The target is a ZAD domain-containing protein from Braconidae.

Target sequence: MAMNNDDFSFSELCRLCSLKSNNQMQIFDKEGEQRQLLFKIRSCIPSVITKEDALPKNICQKCVYKLDMFYEFRVSCMTTETVLKNYSESLKHLAQSVNSQGVADR

Starting nanobody, numbered sequentially along the chain: QVKLEESGGGLVQAGGSLRLSCAASGSTFSIFAMGWFRQAPGKEREFVADIFRRSGITYYADSVKGRFTIYRDNYKNTVYLQMNSLKPEDTAVYYCNARTWADLAEYWGQGTQVTVSS

Here is the predicted structure of the unmutated complex.
Amino acid sequence: MAMNNDDFSFSELCRLCSLKSNNQMQIFDKEGEQRQLLFKIRSCIPSVITKEDALPKNICQKCVYKLDMFYEFRVSCMTTETVLKNYSESLKHLAQSVNSQGVADR
Amino acid sequence: QVKLEESGGGLVQAGGSLRLSCAASGSTFSIFAMGWFRQAPGKEREFVADIFRRSGITYYADSVKGRFTIYRDNYKNTVYLQMNSLKPEDTAVYYCNARTWADLAEYWGQGTQVTVSS
Repeated sequence: MAMNNDDFSFSELCRLCSLKSNNQMQIFDKEGEQRQLLFKIRSCIPSVITKEDALPKNICQKCVYKLDMFYEFRVSCMTTETVLKNYSESLKHLAQSVNSQGVADR
Repeated sequence: QVKLEESGGGLVQAGGSLRLSCAASGSTFSIFAMGWFRQAPGKEREFVADIFRRSGITYYADSVKGRFTIYRDNYKNTVYLQMNSLKPEDTAVYYCNARTWADLAEYWGQGTQVTVSS
């Protein structure tokens, strides 16, 4: 049985922002897989998206860009954490060297 | 504060190639994207390409897809634009752009002229 126009209009909405636009990217086609859309969504958004769910499977270009920017920020935060951990270890090592010199012979 | 220095512009015949370079200096750690815009005489500045610094994800204007390639050297804080199959329509001043997480500021280079003759 054919669905009405509201169903077609619903499936054309962006999965991430609910707006219509031209040139939406499909999450599960070749381009969406090459752009790793599902991986980035799972990394950045607490949402479960499957081929079988009843929600739209396309993302507008503005949201693809925002998703890529969120992913970039996530990677940036991980880099910062590494830098801070290294700095923290250097401070601990310096404190240990001072204590060893103060106590001598350990 | 980020400073951007562009190079590589010039005169080239249609069908030829050029490579633009943009080196970032200063407070570069928080740069998250670098890219290129262009402005032809009498026209508004338009997006050409950009690249995310850490993930390497790239974007291109439709008018340059397949002909231009943006890539980066993060050790040098430099982005490149390889421009192939150049057309007279590509004639413009090309501006480097950098965007930072710090204050969400954008920084611009002085521009480099690209002229494509028929």

All structures and binding effects here are computed estimates that only experiments could confirm.

Problem: Does tryptophan's replacement, arginine in place of Trp101 in the binder's CDR3, raise, lower or preserve predicted binding?

Solution: It lowers it sharply. The tryptophan lies against the target's Met69, Glu72 and Phe73, whereas the arginine variant cannot be placed reliably. A flexible, charged side chain is probably a poor substitute for a broad ring on this largely hydrophobic patch. Trp101 stays.

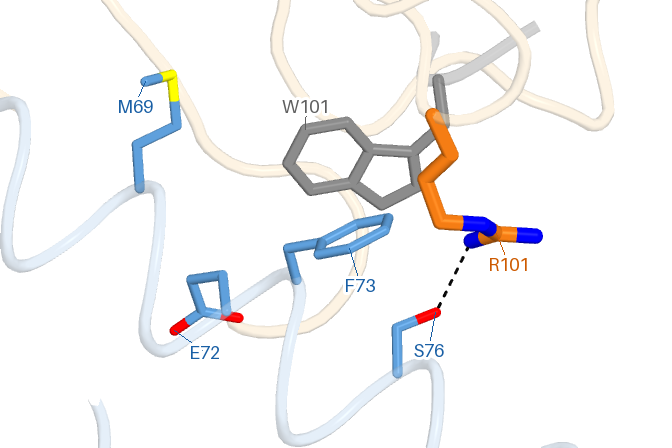
Arginine (orange) in place of Trp101 (gray), with the target's Met69, Glu72, Phe73 and Ser76 in blue. The close-ups each come from a single predicted structure, whose polar contacts are dashed; the text follows the consensus of the predictions, so the two can differ.

Problem: Does aspartate in place of Ala102, in CDR3, outperform the working design in predicted binding?

Solution: Yes, it does. Neither residue touches the target consistently, and the binder's Arg54 stops resting against the target's Glu72, so the contacts do not explain the gain. Asp102 joins the working design.

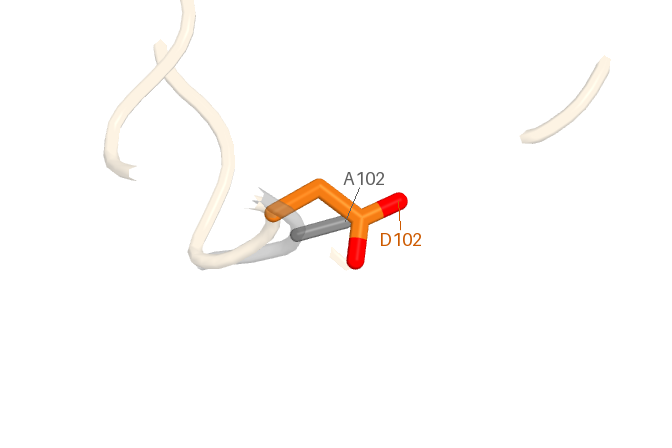
Aspartate in place of Ala102, with no target residue near enough to show.

Problem: Is glycine in place of Leu104, in CDR3, likely to gain or lose predicted affinity?

Solution: It is likely to lose affinity. The leucine grazes the target's Met69, while the glycine grazes Tyr65 in a shifted pose. The binder's Phe32 picks up the target's Tyr65, Asp68 and Glu72, but its Phe52 leaves Tyr65 and Met69, and its Asp50 loses a hydrogen bond to Tyr65. Glycine may make the loop too flexible, and the leucine is kept.

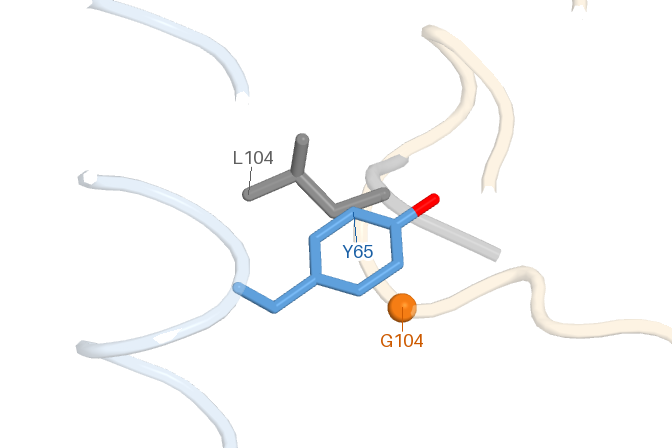
Glycine in place of Leu104 near the target's Tyr65, with the old binder laid onto the new pose.

Problem: Is phenylalanine in place of Trp101 tolerated without loss of predicted affinity?

Solution: No, affinity is predicted to fall. In the working design, tryptophan covers the target's Met69, Glu72 and Phe73 and hydrogen-bonds to Ser76. Phenylalanine, smaller and without a ring NH, keeps only Glu72 and Phe73. The binder's Arg54 gains packing and a salt bridge with Glu72, apparently too little to compensate. The edit is dropped.

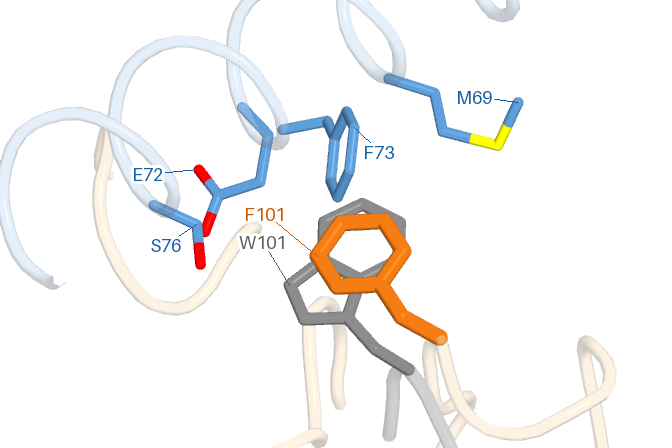
Phenylalanine in place of Trp101, beside the target's Met69, Glu72, Phe73 and Ser76.

Problem: What is the expected effect on binding of leucine in place of Trp101?

Solution: It is expected to diminish binding greatly. The tryptophan's contacts with the target's Met69, Glu72, Phe73 and Ser76 give way to no dependable pose. Hydrophobicity alone seems insufficient: the three replacements together suggest a need for a large, flat aromatic surface. Tryptophan remains.

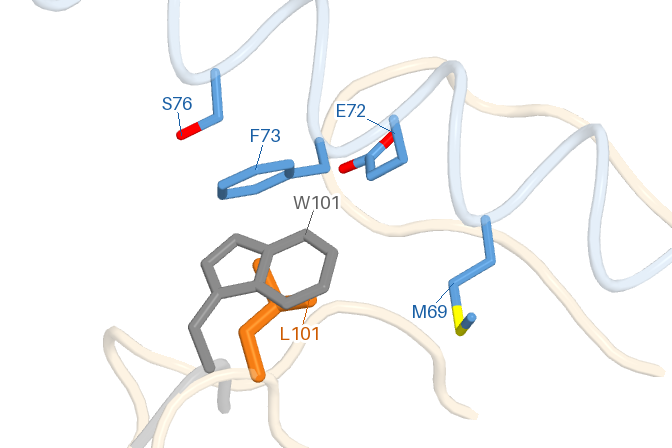
Leucine in place of Trp101, beside the target's Met69, Glu72, Phe73 and Ser76.

Problem: Is predicted binding lost with arginine in place of Ser55, in CDR2?

Solution: Yes, it declines steeply. Serine sits against the target's Tyr71 and hydrogen-bonds to Glu72 through both backbone and side chain. Arginine could in principle pair with that glutamate, but the variant finds no convincing pose, perhaps because the space is too tight. Serine is retained.

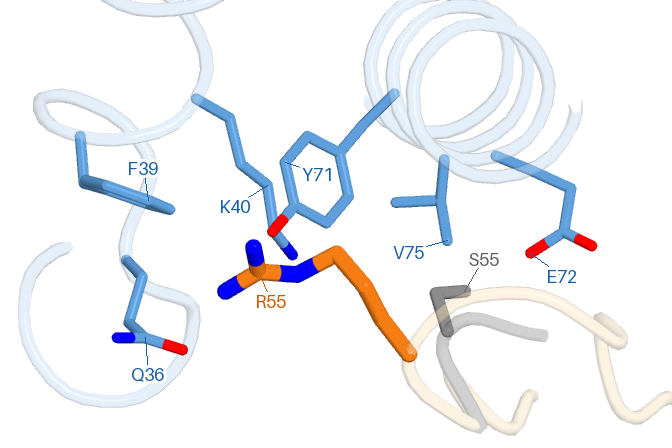
Arginine in place of Ser55, laid onto the earlier pose near target residues including Tyr71, Glu72 and Val75.

Problem: Does glutamate in place of Ile57, in CDR2, raise, lower or preserve predicted binding?

Solution: It lowers it sharply. Isoleucine rests on the target's Asp68, and with glutamate the binder's placement becomes uncertain. Repulsion between two neighbouring carboxylates is a plausible cause. The working design is unchanged.

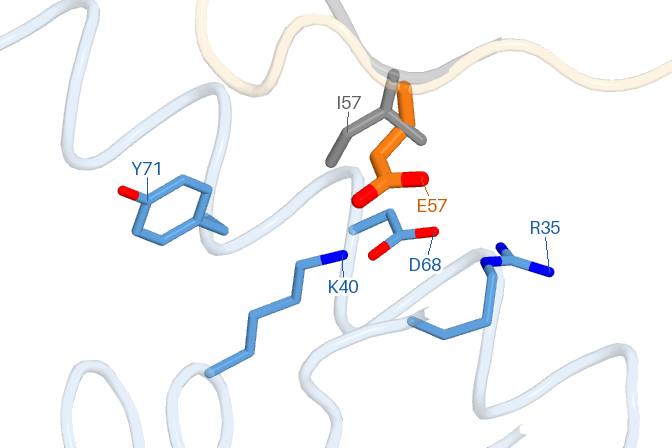
Glutamate in place of Ile57, laid onto the earlier pose near the target's Arg35, Lys40, Asp68 and Tyr71.

Problem: Does leucine in place of Phe52, in CDR2, outperform the working design in predicted binding?

Solution: No, it falls far short. The phenylalanine spans Tyr65, Asp68, Met69 and Glu72, across successive turns of a target helix. The leucine variant has no reliable pose, suggesting that a smaller, branched side chain cannot cover the same surface. Phe52 stays.

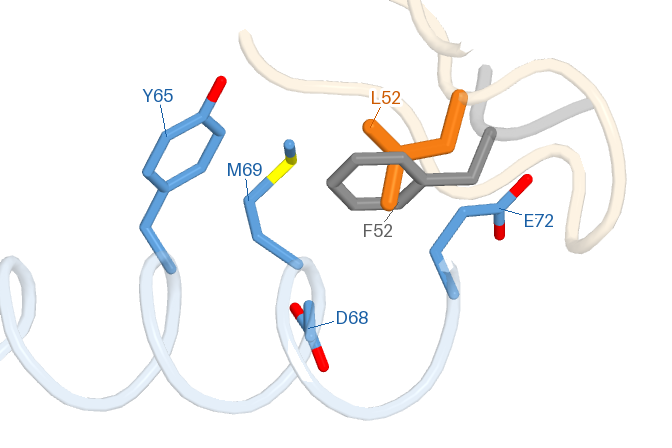
Leucine in place of Phe52, beside the target's Tyr65, Asp68, Met69 and Glu72.

Problem: Is proline in place of Arg53, in CDR2, likely to gain or lose predicted affinity?

Solution: It is likely to lose a great deal. Arginine only brushes the target's Glu72, yet the proline variant yields no trustworthy complex. Proline removes a backbone NH and restricts the loop's shape, so the trouble probably lies in the main chain. The edit is discarded.

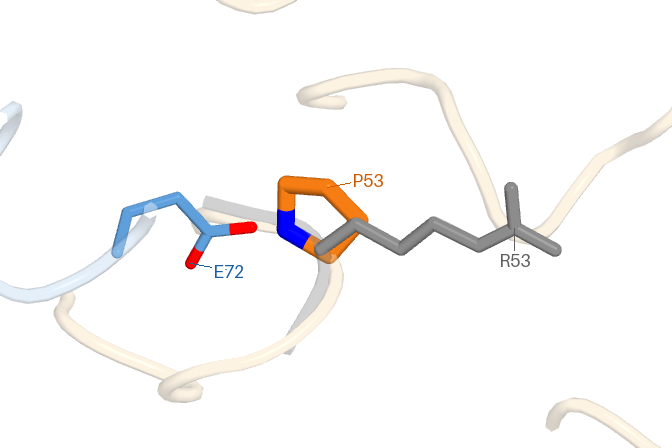
Proline in place of Arg53, near the target's Glu72.

Problem: Is histidine in place of Arg53 tolerated without loss of predicted affinity?

Solution: Yes, predicted affinity is about the same. The arginine's slight contact with the target's Glu72 becomes a backbone hydrogen bond. Together with proline, this suggests that an ordinary backbone matters more here than a positive side chain. With no clear gain, Arg53 is kept.

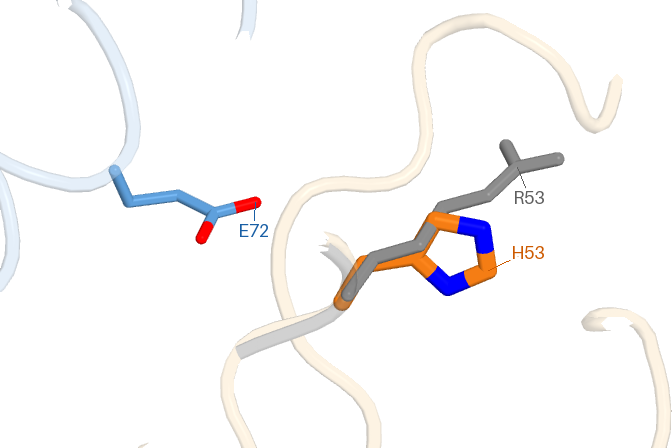
Histidine in place of Arg53, near the target's Glu72.

Problem: What is the expected effect on binding of aspartate in place of Ser55?

Solution: It is expected to diminish binding greatly. Serine's contact with the target's Tyr71 and its hydrogen bonds to Glu72 give way to an uncertain pose. Aspartate is bulkier and brings a negative charge toward that glutamate. Since arginine also fares badly, the site seems to prefer something small and neutral. Ser55 remains.

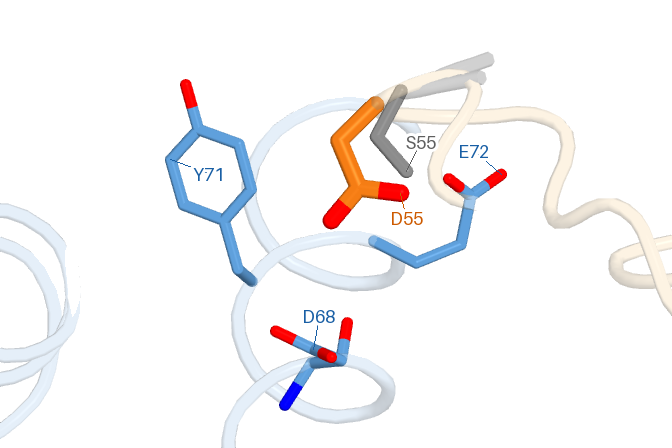
Aspartate in place of Ser55, laid onto the earlier pose near the target's Asp68, Tyr71 and Glu72.

Problem: Is predicted binding lost with threonine in place of Ile57?

Solution: No, it is roughly preserved. Threonine, branched like isoleucine, still rests on the target's Asp68. Meanwhile the binder's Arg53 gains a backbone hydrogen bond to the target's Glu72, and its Arg54 settles against that residue. Polarity thus seems acceptable where negative charge is not. Lacking an advantage, threonine is not adopted.

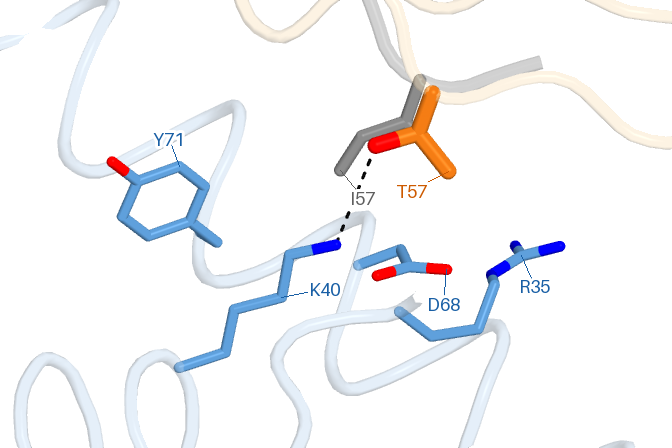
Threonine in place of Ile57, near the target's Arg35, Lys40, Asp68 and Tyr71.

Problem: Does serine in place of Phe29, in CDR1, raise, lower or preserve predicted binding?

Solution: It raises it. Phenylalanine just reaches the target's Thr80, while serine makes no lasting contact. The pose shifts: the binder's Phe32 gains the target's Tyr65, Asp68 and Glu72, its Phe52 leaves Tyr65 and Met69, and its Asp50 loses the hydrogen bond to Tyr65. The same exchanges accompany a loss in the Gly104 step, so they cannot alone explain this gain. Ser29 is carried forward.

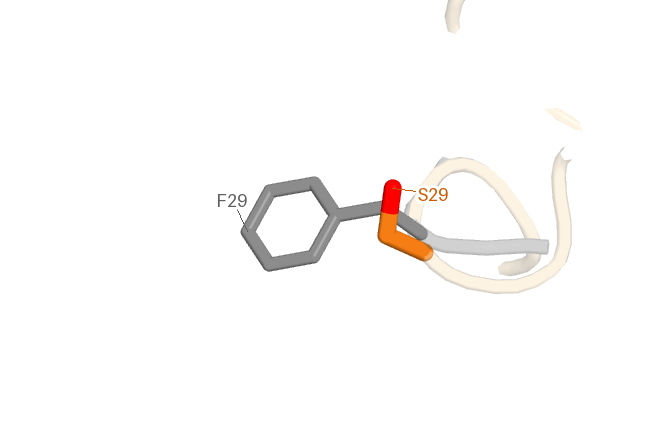
Serine in place of Phe29, with the old binder laid onto the new pose and no target residue near enough to show.

Problem: Does glutamate in place of Ala105, in CDR3, outperform the working design in predicted binding?

Solution: No, they perform alike. Both residues hydrogen-bond to the target's Tyr65 through the backbone, which presumably makes the side chain less important. Alanine stays.

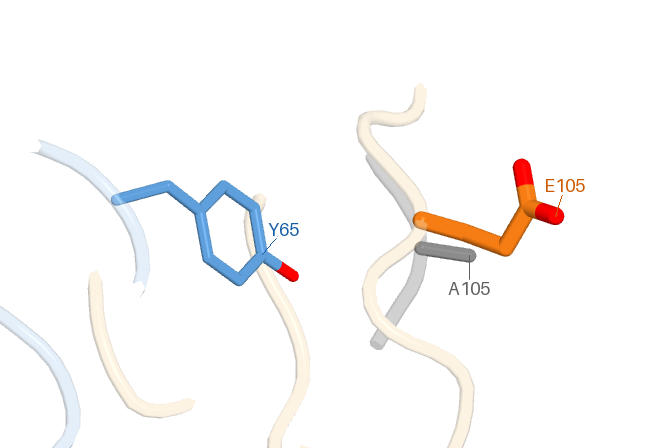
Glutamate in place of Ala105, near the target's Tyr65.

Problem: Is tyrosine in place of Arg54, in CDR2, likely to gain or lose predicted affinity?

Solution: It is likely to gain affinity. Arginine makes a backbone hydrogen bond to the target's Glu72 and lies against Val75 and Ser76. Tyrosine keeps all of these and also presses on Glu72. Its rigid ring may cover this stretch of helix better than a flexible chain does. Tyr54 enters the working design.

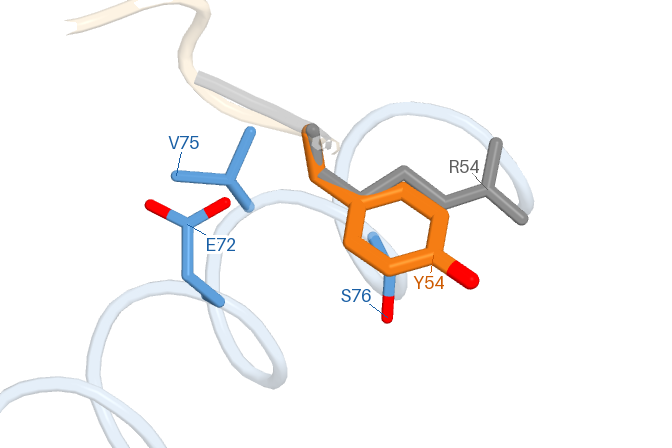
Tyrosine in place of Arg54, beside the target's Glu72, Val75 and Ser76.

Problem: Is valine in place of Phe32, in CDR1, tolerated without loss of predicted affinity?

Solution: No, the predicted loss is large. Phenylalanine now covers the target's Tyr65, Asp68, Met69 and Glu72, and valine reaches only the last two. The binder's Leu104 gains a backbone hydrogen bond to Tyr65, but this apparently cannot replace the ring's coverage. Phe32 is retained.

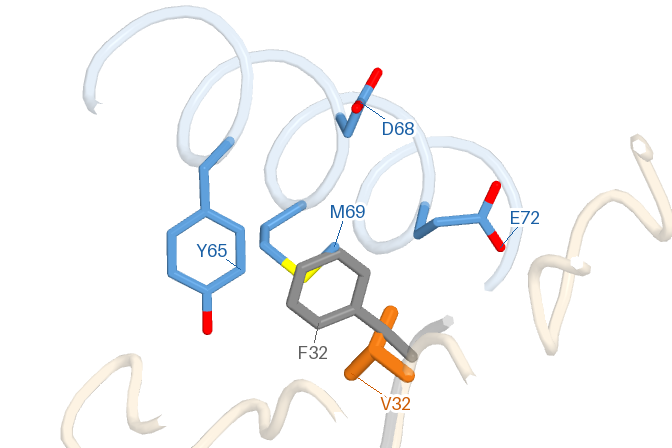
Valine in place of Phe32, beside the target's Tyr65, Asp68, Met69 and Glu72.

Problem: What is the expected effect on binding of threonine in place of Ser55?

Solution: It is expected to diminish binding. Threonine keeps both kinds of hydrogen bond to the target's Glu72 and adds packing against Tyr71, Glu72 and Val75. More contact need not mean a better fit, and the extra methyl group may crowd a site that also disfavors arginine and aspartate. Serine stays.

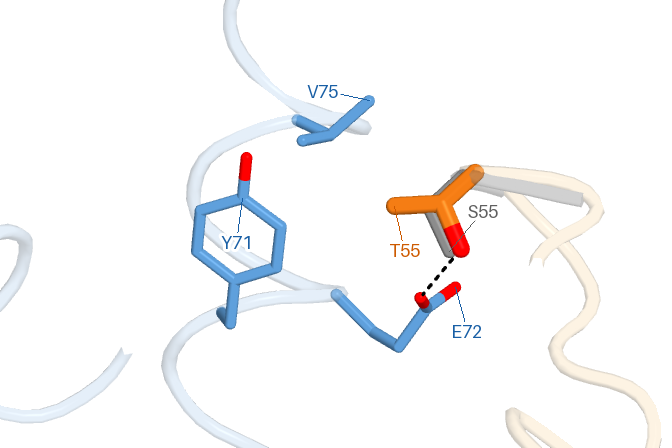
Threonine in place of Ser55, beside the target's Tyr71, Glu72 and Val75.

The best design overall carries serine in place of Phe29, tyrosine in place of Arg54 and aspartate in place of Ala102. It is predicted to bind far better than the starting nanobody, with a confidently modelled interface.

Final sequence: QVKLEESGGGLVQAGGSLRLSCAASGSTSSIFAMGWFRQAPGKEREFVADIFRYSGITYYADSVKGRFTIYRDNYKNTVYLQMNSLKPEDTAVYYCNARTWDDLAEYWGQGTQVTVSS

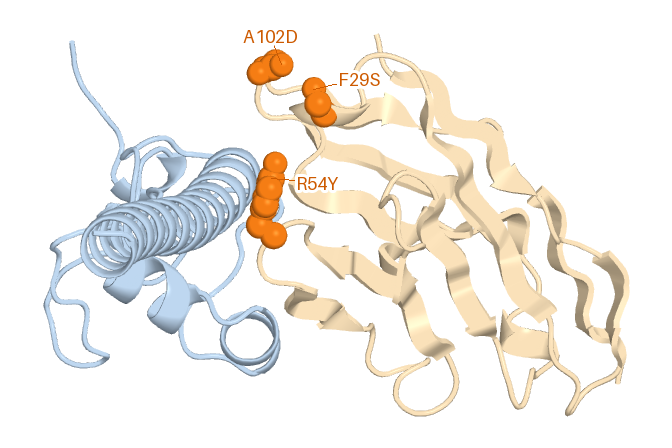
The final complex, with the target in pale blue, the binder in pale orange and the changed side chains as orange spheres.

Against this target, the predictions favor aromatic side chains along the helix from Tyr65 to Ser76. The binder's Phe32 covers Tyr65, Asp68, Met69 and Glu72, its Phe52 meets Asp68 and Glu72, its Trp101 lies on Met69, Glu72 and Phe73, and its Tyr54 extends to Val75 and Ser76.

Hydrogen bonds complete the fit. The target's Glu72 engages the backbone of binder residues 53 to 55 and the small hydroxyl side chain of Ser55, while the target's Tyr65 engages the CDR3 backbone. Nearby, the binder's Asp50 and Asp62 form salt bridges with the target's Arg35 and Lys30 respectively, and its Tyr59 bonds to Arg35, Gln36 and Lys40, though no step tests these three binder positions. Serine at 29 and aspartate at 102 are favored without steady contact, for unclear reasons.

The predictions argue against smaller side chains at binder positions 32, 52 and 101, proline at 53, glycine at 104, anything larger than serine at 55, and negative charge at 55 or 57, close to the target's Glu72 and Asp68.